Client: The target is 4-oxalocrotonate tautomerase from Pseudomonadota: MPYLEIISPLLPAETKQRISRSVTEAVVAAFDVKAVTVTVFFQPLESSDYAHAGKLGYEDGRPVRVLIKVHAYRRDVDARRRAAAHITAGFNDACAPMVTDTAVYFFDRDLDEVAHDGMLASDHRVA

My starting nanobody, numbered sequentially, is: QVQLVESGGGLVQAGGTLKLSCAASGSTFSELSLAWYRQAPGKQRELVASILTEGGAYYADSVKGRFTISKDNAENTLYLRMNSLKPEDTAVYYCKARLFPSDDRYSYWGQGTQVTVSS

Co-folded model of the target and the binder:
């Protein structure tokens, strides 16, 4: 069920593969979920889609700001600390030598906010 | 099955150093997400440090700056180097492993090694 949205410049396919593996492992380890439940979406930006401090476009010599949104059922703060540390490390290591300023935002979902194949998670019987 | 055996515990004076080892067998070591936990008398088991398959590390605030987690894929061994030890670090230290990628949520635990820090 965890979904990650990664908002960054366009990255090479090999870099995205390494990121996908690293952030999936981070979520699996921190949130105690199966890898098969984790999906990652890459949402690439052109320079004209990015603005920071009121200025449009990426700037040479400055770290690129990246946003990673993590949608999951609620976890305690210790789990989020671990997830944030491992997600950030995994993303930044895969992107080297590109310097990134990586933010991780957690979006806690209730069971009645998620549906799979037209059925709310809150409507499933617990196995 | 993954088997984990901790070693390197013992009695040490405050301010001292110890290095714990956890030998792993029964699976490909590079596919293990690894961690050290500890349990002091009368307390719940707590995470000390973790290192994932690609080498990123996390530390609990109580040990950050004093402890270092590392691993050696060639020796199939996880390490915890503990510097500037304090009496409150006294605990049984456990190695934990989980396979990745895997559809299994099962965690493997060692039997633990005692660390005692005296004043």

Consultant: Every structure and binding effect here is a computed estimate, not a measurement.

Client: Does F100W, in CDR3, enhance predicted affinity over the starting design?

Consultant: No, it is greatly diminished. The binder's Phe100 lies against Arg21, Thr24, Glu25 and Val28 on a target helix. With tryptophan, no reliable binding arrangement emerges, so the cause is unclear.

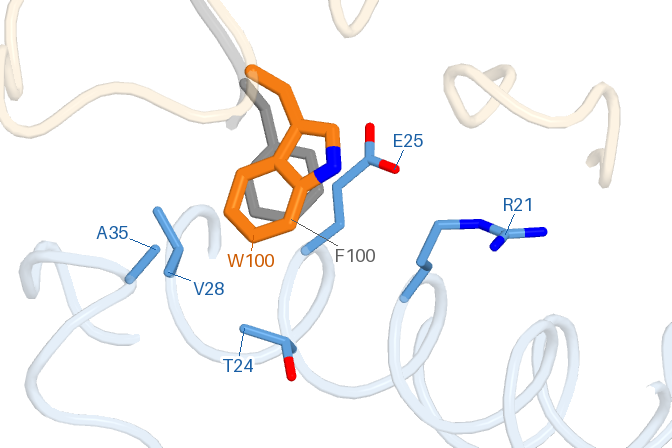
F100W beside target Arg21, Thr24, Glu25 and Val28, with the old side chain gray, the new orange and target residues blue. The close-ups each come from a single predicted structure, whose polar contacts are dashed; some don't hold up in repeat predictions, and the text doesn't count them.

Client: Does E54W, in CDR2, strengthen the modelled hold on the target?

Consultant: Yes, and it becomes the baseline. Glu54's salt bridge to target Arg21 goes, as does binder Thr53's hydrogen bond to that arginine. But tryptophan reaches target Ser22, Ala89, Gly90 and Asp93, and covering these mostly small residues probably outweighs the losses.

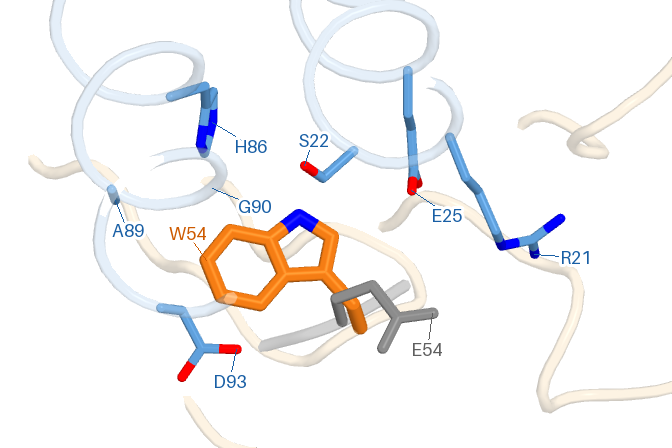
E54W with target Arg21, Ser22, Ala89, Gly90 and Asp93.

Client: Might F100W bind more poorly on this new baseline?

Consultant: Yes, much poorer binding is expected. Tryptophan keeps phenylalanine's contacts with target Thr24, Glu25, Val28 and Ala35 but loses Arg21. The larger ring may sit awkwardly in this setting.

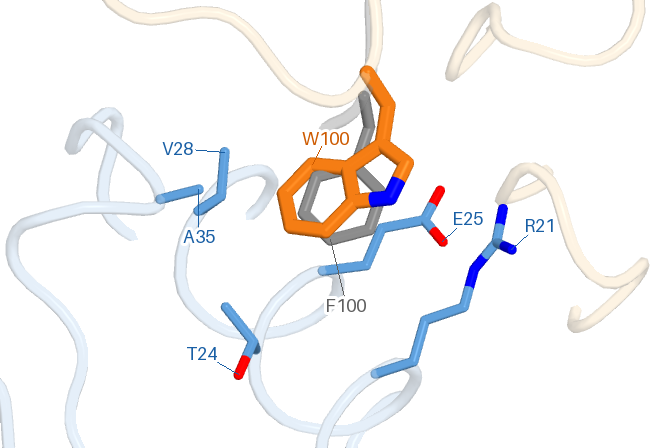
F100W with target Arg21, Thr24, Glu25, Val28 and Ala35.

Client: Are L52H, W54L and A57W together likely to make the binder stickier?

Consultant: No, likely far less sticky, with no dependable placement. These CDR2 mutations make Leu52 polar where it meets target Glu25, Ala26 and His86, shrink Trp54, and enlarge Ala57, which only grazes His86. Any could be responsible.

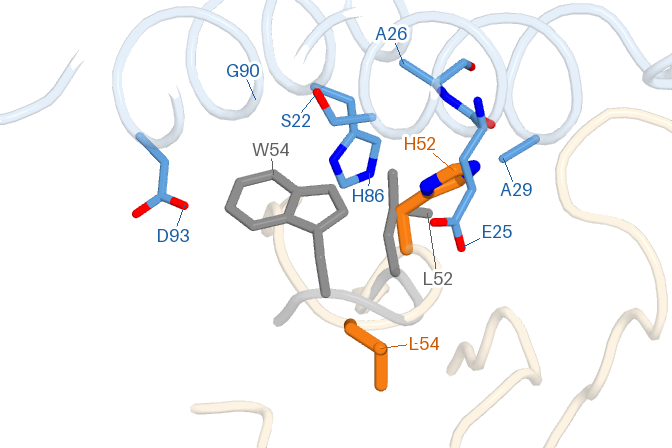
W54L and L52H overlaid on the baseline pose, near target Ser22, Glu25, Ala26 and His86.

Client: Does combining A57V, Y58E and F100L enhance affinity?

Consultant: No, predicted affinity falls sharply, and the complex is uncertain. Two rings disappear: Phe100, and CDR2's Tyr58, which rests on target Arg81, Arg82, Ala85 and His86. Lost packing is plausible, but the mutations' effects can't be separated.

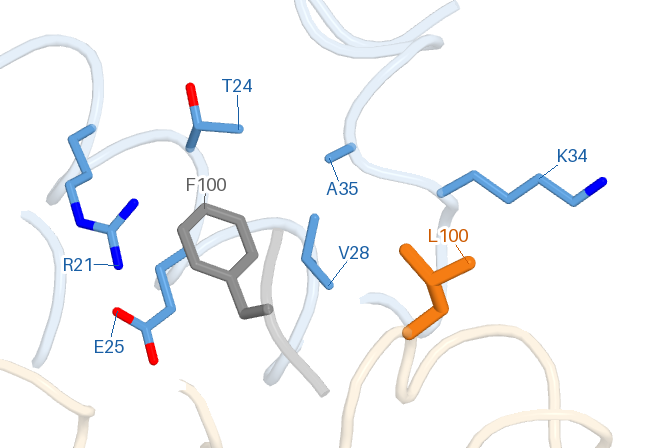
F100L overlaid on the baseline pose, near target Arg21, Thr24, Glu25 and Val28.

Client: Do L52W, Y58F and F100I strengthen the hold?

Consultant: No, modelled binding gets much weaker, without a credible pose. All three replacements are hydrophobic, yet they add bulk at 52, remove Tyr58's hydroxyl and swap Phe100's ring for a branched chain. Shape may matter more than greasiness.

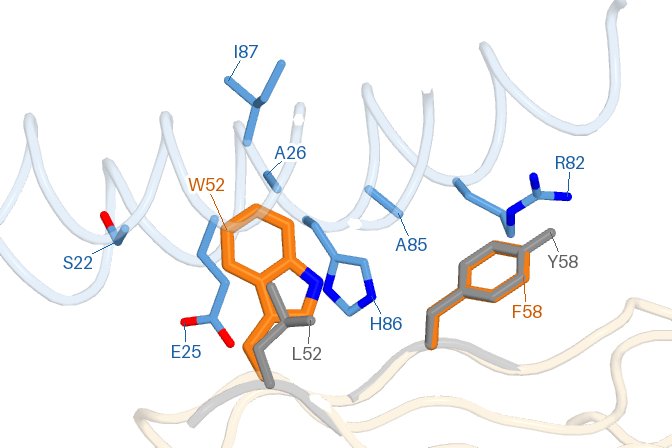
L52W and Y58F overlaid on the baseline pose, near target Glu25, Ala26, Arg82 and His86.

Client: Might S50G, in CDR2, bind more poorly?

Consultant: Yes, far poorer binding is expected, with no settled placement. Ser50 hydrogen-bonds to target His86. Glycine can't supply that side-chain bond and may also loosen the backbone.

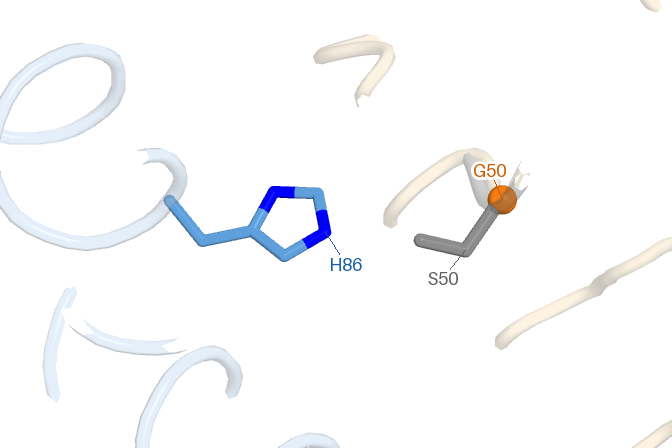
S50G overlaid on the baseline pose, beside target His86.

Client: Is R98Y, in CDR3, likely to be stickier?

Consultant: No, likely much less sticky, and its position is unresolved. Arg98 forms a salt bridge with Asp32 in a target loop and hydrogen-bonds to the backbone of Val28 and Val33. Neutral tyrosine presumably can't reproduce that network.

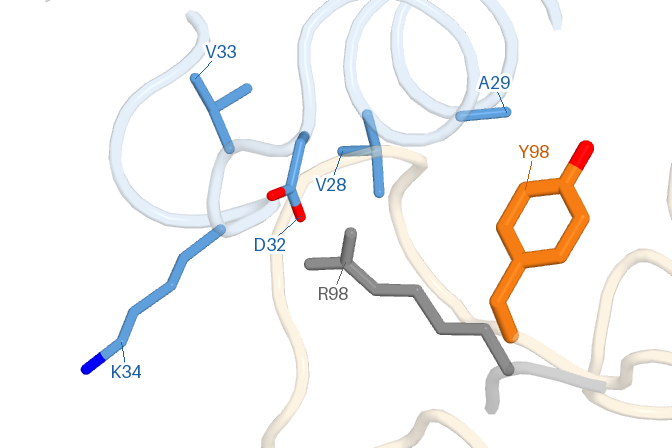
R98Y overlaid on the baseline pose, near target Val28, Asp32 and Val33.

Client: Does Y58E alone enhance affinity?

Consultant: No, predicted affinity is greatly diminished, with no trustworthy complex. Glutamate might seem suited to target Arg81 and Arg82, but tyrosine's broad face against them, Ala85 and His86 apparently matters more than complementary charge.

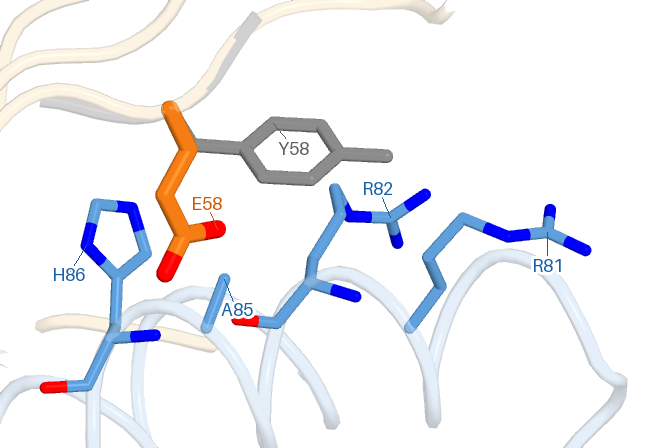
Y58E overlaid on the baseline pose, near target Arg81, Arg82, Ala85 and His86.

Client: Do S50D, W54F and F100W together strengthen the hold?

Consultant: Yes, modelled binding strengthens, and all three enter the baseline. Asp50 keeps the hydrogen bond to target His86, presses against it and adds a salt bridge to Arg82. Phe54 still covers target Ser22, Ala89 and Gly90, losing Asp93, while Trp100 retains all of Phe100's partners, including Arg21. Binder Leu52 also gains target Ala29, and binder Asp61 pairs with target Arg81.

No single mutation can take the credit. Since F100W alone fares badly in both earlier backgrounds, its companions may accommodate it or outweigh its cost.

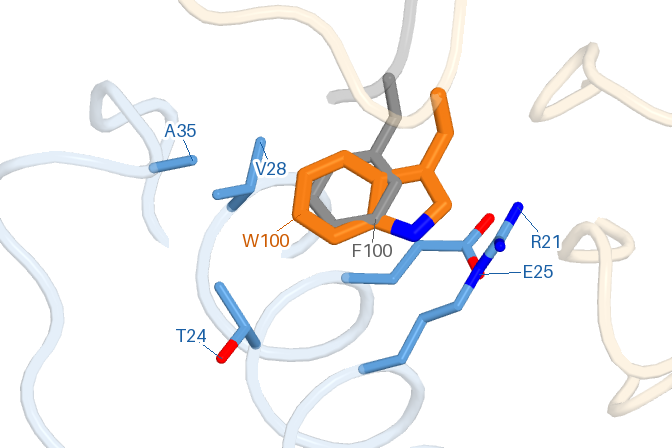
F100W with target Arg21, Thr24, Glu25, Val28 and Ala35.

Client: Might P101L, in CDR3, bind more poorly?

Consultant: No, it is predicted to bind better, and joins the baseline. Pro101 rests on target Arg21, whereas leucine merely brushes Arg21 and Ala35. Asp61's salt bridge and Trp100's contact with target Val28 also vanish. The contacts don't explain the gain; perhaps removing proline lets the loop relax.

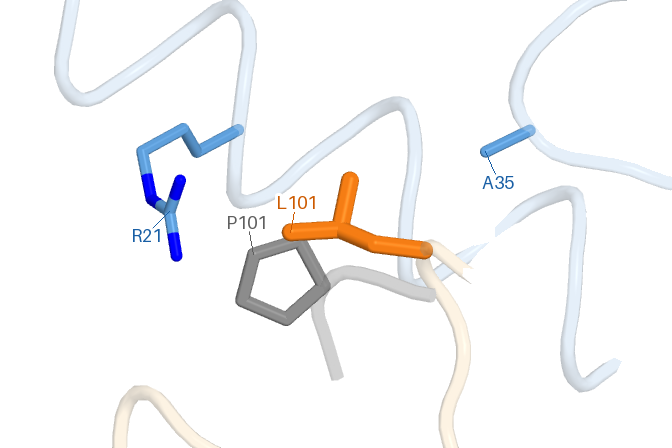
P101L with target Arg21 and Ala35.

Client: Are D50N, T53K and F54D likely to make it stickier?

Consultant: No, likely far less sticky, with no convincing pose. They remove the charge pairing with target Arg82, the CDR2 threonine bonded to target Glu25, and the ring over target Ala89 and Gly90. Each loss could contribute.

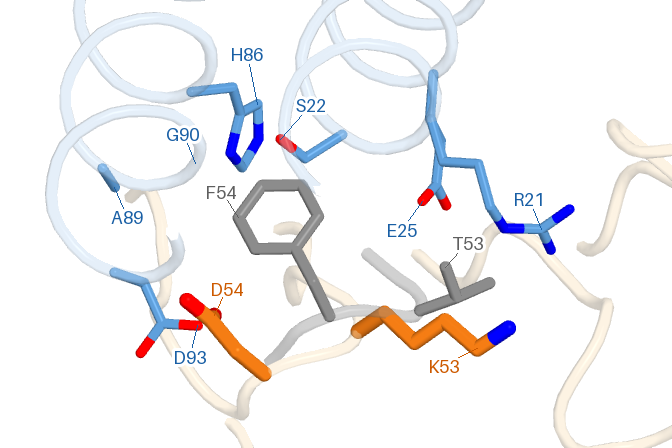
F54D and T53K overlaid on the baseline pose, near target Ser22, Glu25, Ala89 and Gly90.

Client: Does T53K by itself enhance affinity?

Consultant: No, computed affinity drops steeply. Thr53 nestles against target Glu25, hydrogen-bonding through both side chain and backbone. Lysine keeps only the backbone bond and forms no salt bridge. Binder Phe54 moves from target Ala89 and Gly90 toward Arg21 and Glu25, and Leu52 loses target Ala26, suggesting that threonine helps position the loop.

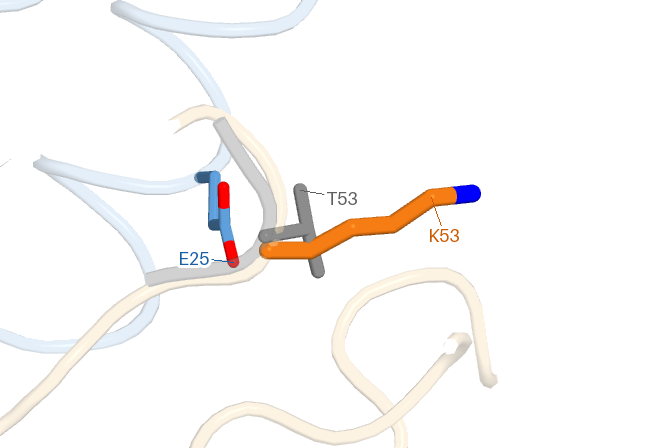
T53K with target Glu25.

Client: Does Y58P strengthen the hold?

Consultant: No, predicted binding gets much weaker. Proline still touches target Ala85 and His86 but loses Arg81 and Arg82, probably for lack of reach. Binder Arg98 also stops packing against target Val28.

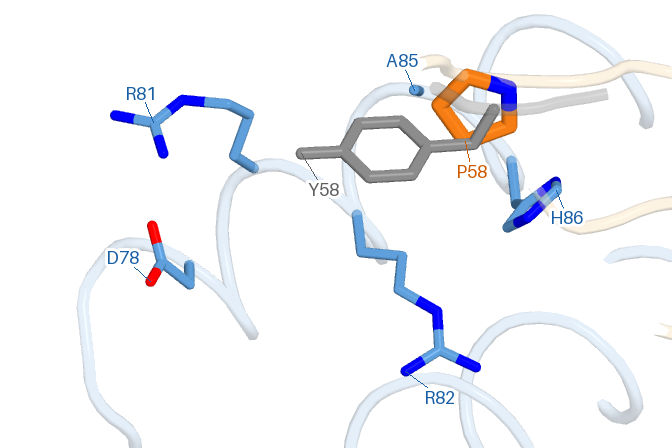
Y58P with target Arg81, Arg82, Ala85 and His86.

Client: Might L52T bind more poorly?

Consultant: Yes, poorer binding is expected, though the drop is less severe. Threonine keeps target Glu25 and His86 but loses Ala26 and Ala29. Leucine's longer, nonpolar chain seems better suited to those alanines.

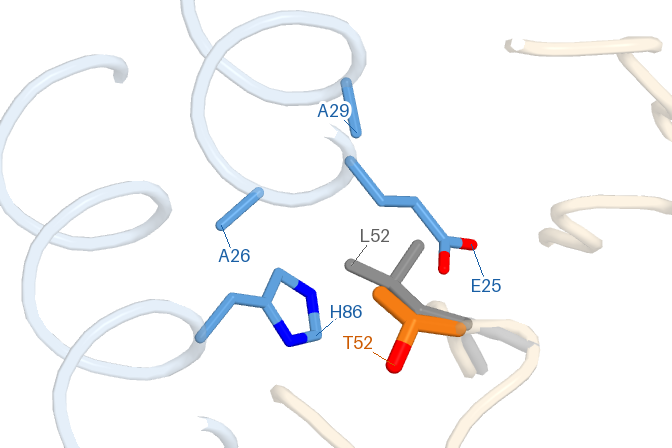
L52T with target Glu25, Ala26, Ala29 and His86.

Client: Is S33R, in CDR1, likely to be stickier?

Consultant: No, likely much less sticky. Serine's hydrogen bond to target Glu25 gives way to arginine lying against Glu25 and Ala29, with no salt bridge. Binder Arg98 loses its packing on target Val28 and its bond to Val33's backbone, perhaps crowded by the newcomer.

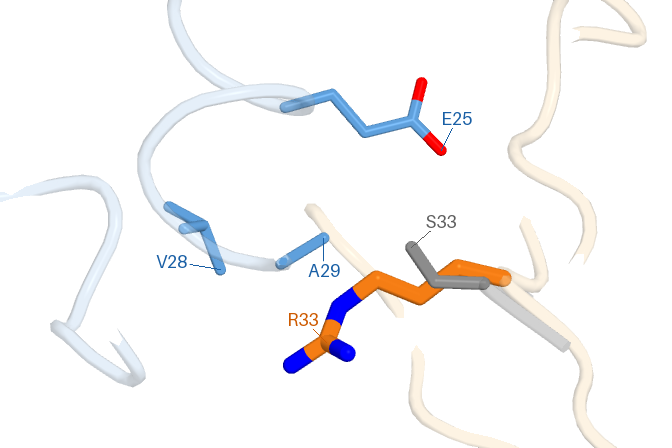
S33R with target Glu25, Val28 and Ala29.

Client: Does Y58D enhance affinity?

Consultant: No, predicted affinity is greatly diminished. Of tyrosine's partners, aspartate keeps only target His86. The binder shifts: Ser33 loses its bond to target Glu25, Thr53 its packing there, and Leu52 its contact with target Ala26. Tyr58 appears to steady the whole interface.

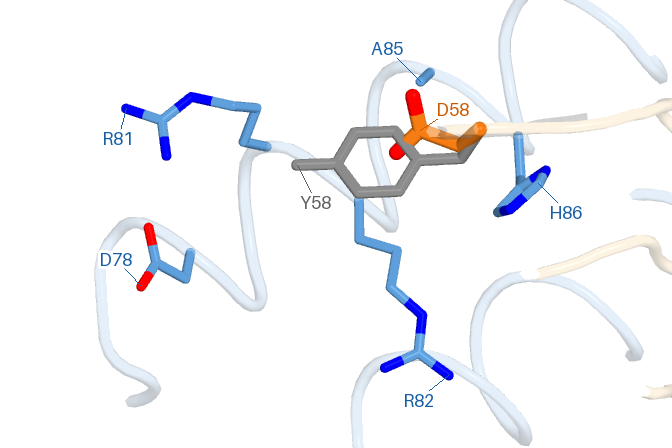
Y58D with target Arg81, Arg82, Ala85 and His86.

Client: Which design comes out best overall?

Consultant: The one carrying S50D, E54F, F100W and P101L. It is predicted to bind far better than the start, with a confidently modelled interface: QVQLVESGGGLVQAGGTLKLSCAASGSTFSELSLAWYRQAPGKQRELVADILTFGGAYYADSVKGRFTISKDNAENTLYLRMNSLKPEDTAVYYCKARLWLSDDRYSYWGQGTQVTVSS

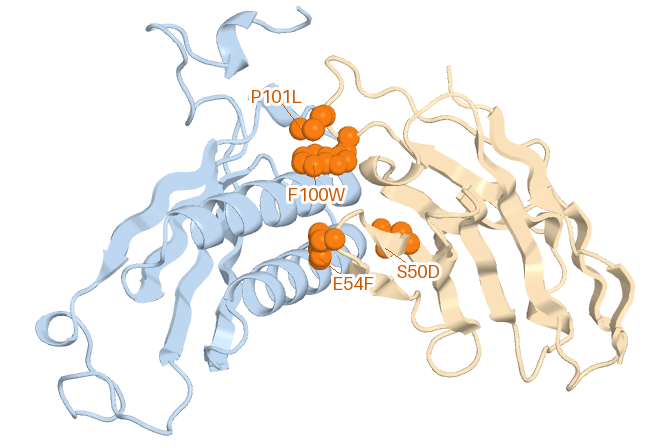
The final complex, target pale blue and binder pale orange, with side chains that differ from the start as orange spheres.

Client: What does this target want from a binder?

Consultant: The predictions favor packing across its helices, held in place by polar anchors. For packing, they favor Tyr58 against target Arg81, Arg82, Ala85 and His86, Leu52 against Ala26 and Ala29, and an aromatic at 54 over Ser22, Ala89 and Gly90. Position 100 carries another ring along the target's Arg21 helix, with tryptophan succeeding only alongside Asp50 and Phe54. Leucine beats proline at 101.

For anchors, they favor small hydroxyl side chains at 33 and 53 for target Glu25, a hydrogen-bonding residue at 50 for His86, and Arg98 for Asp32, which binder Arg105 also pairs with.

They disfavor long positive side chains at 33 or 53, acids or proline at 58, glycine at 50, threonine at 52 and tyrosine at 98. An opposite charge nearby on the target seems a poor reason to give up a side chain that already fits.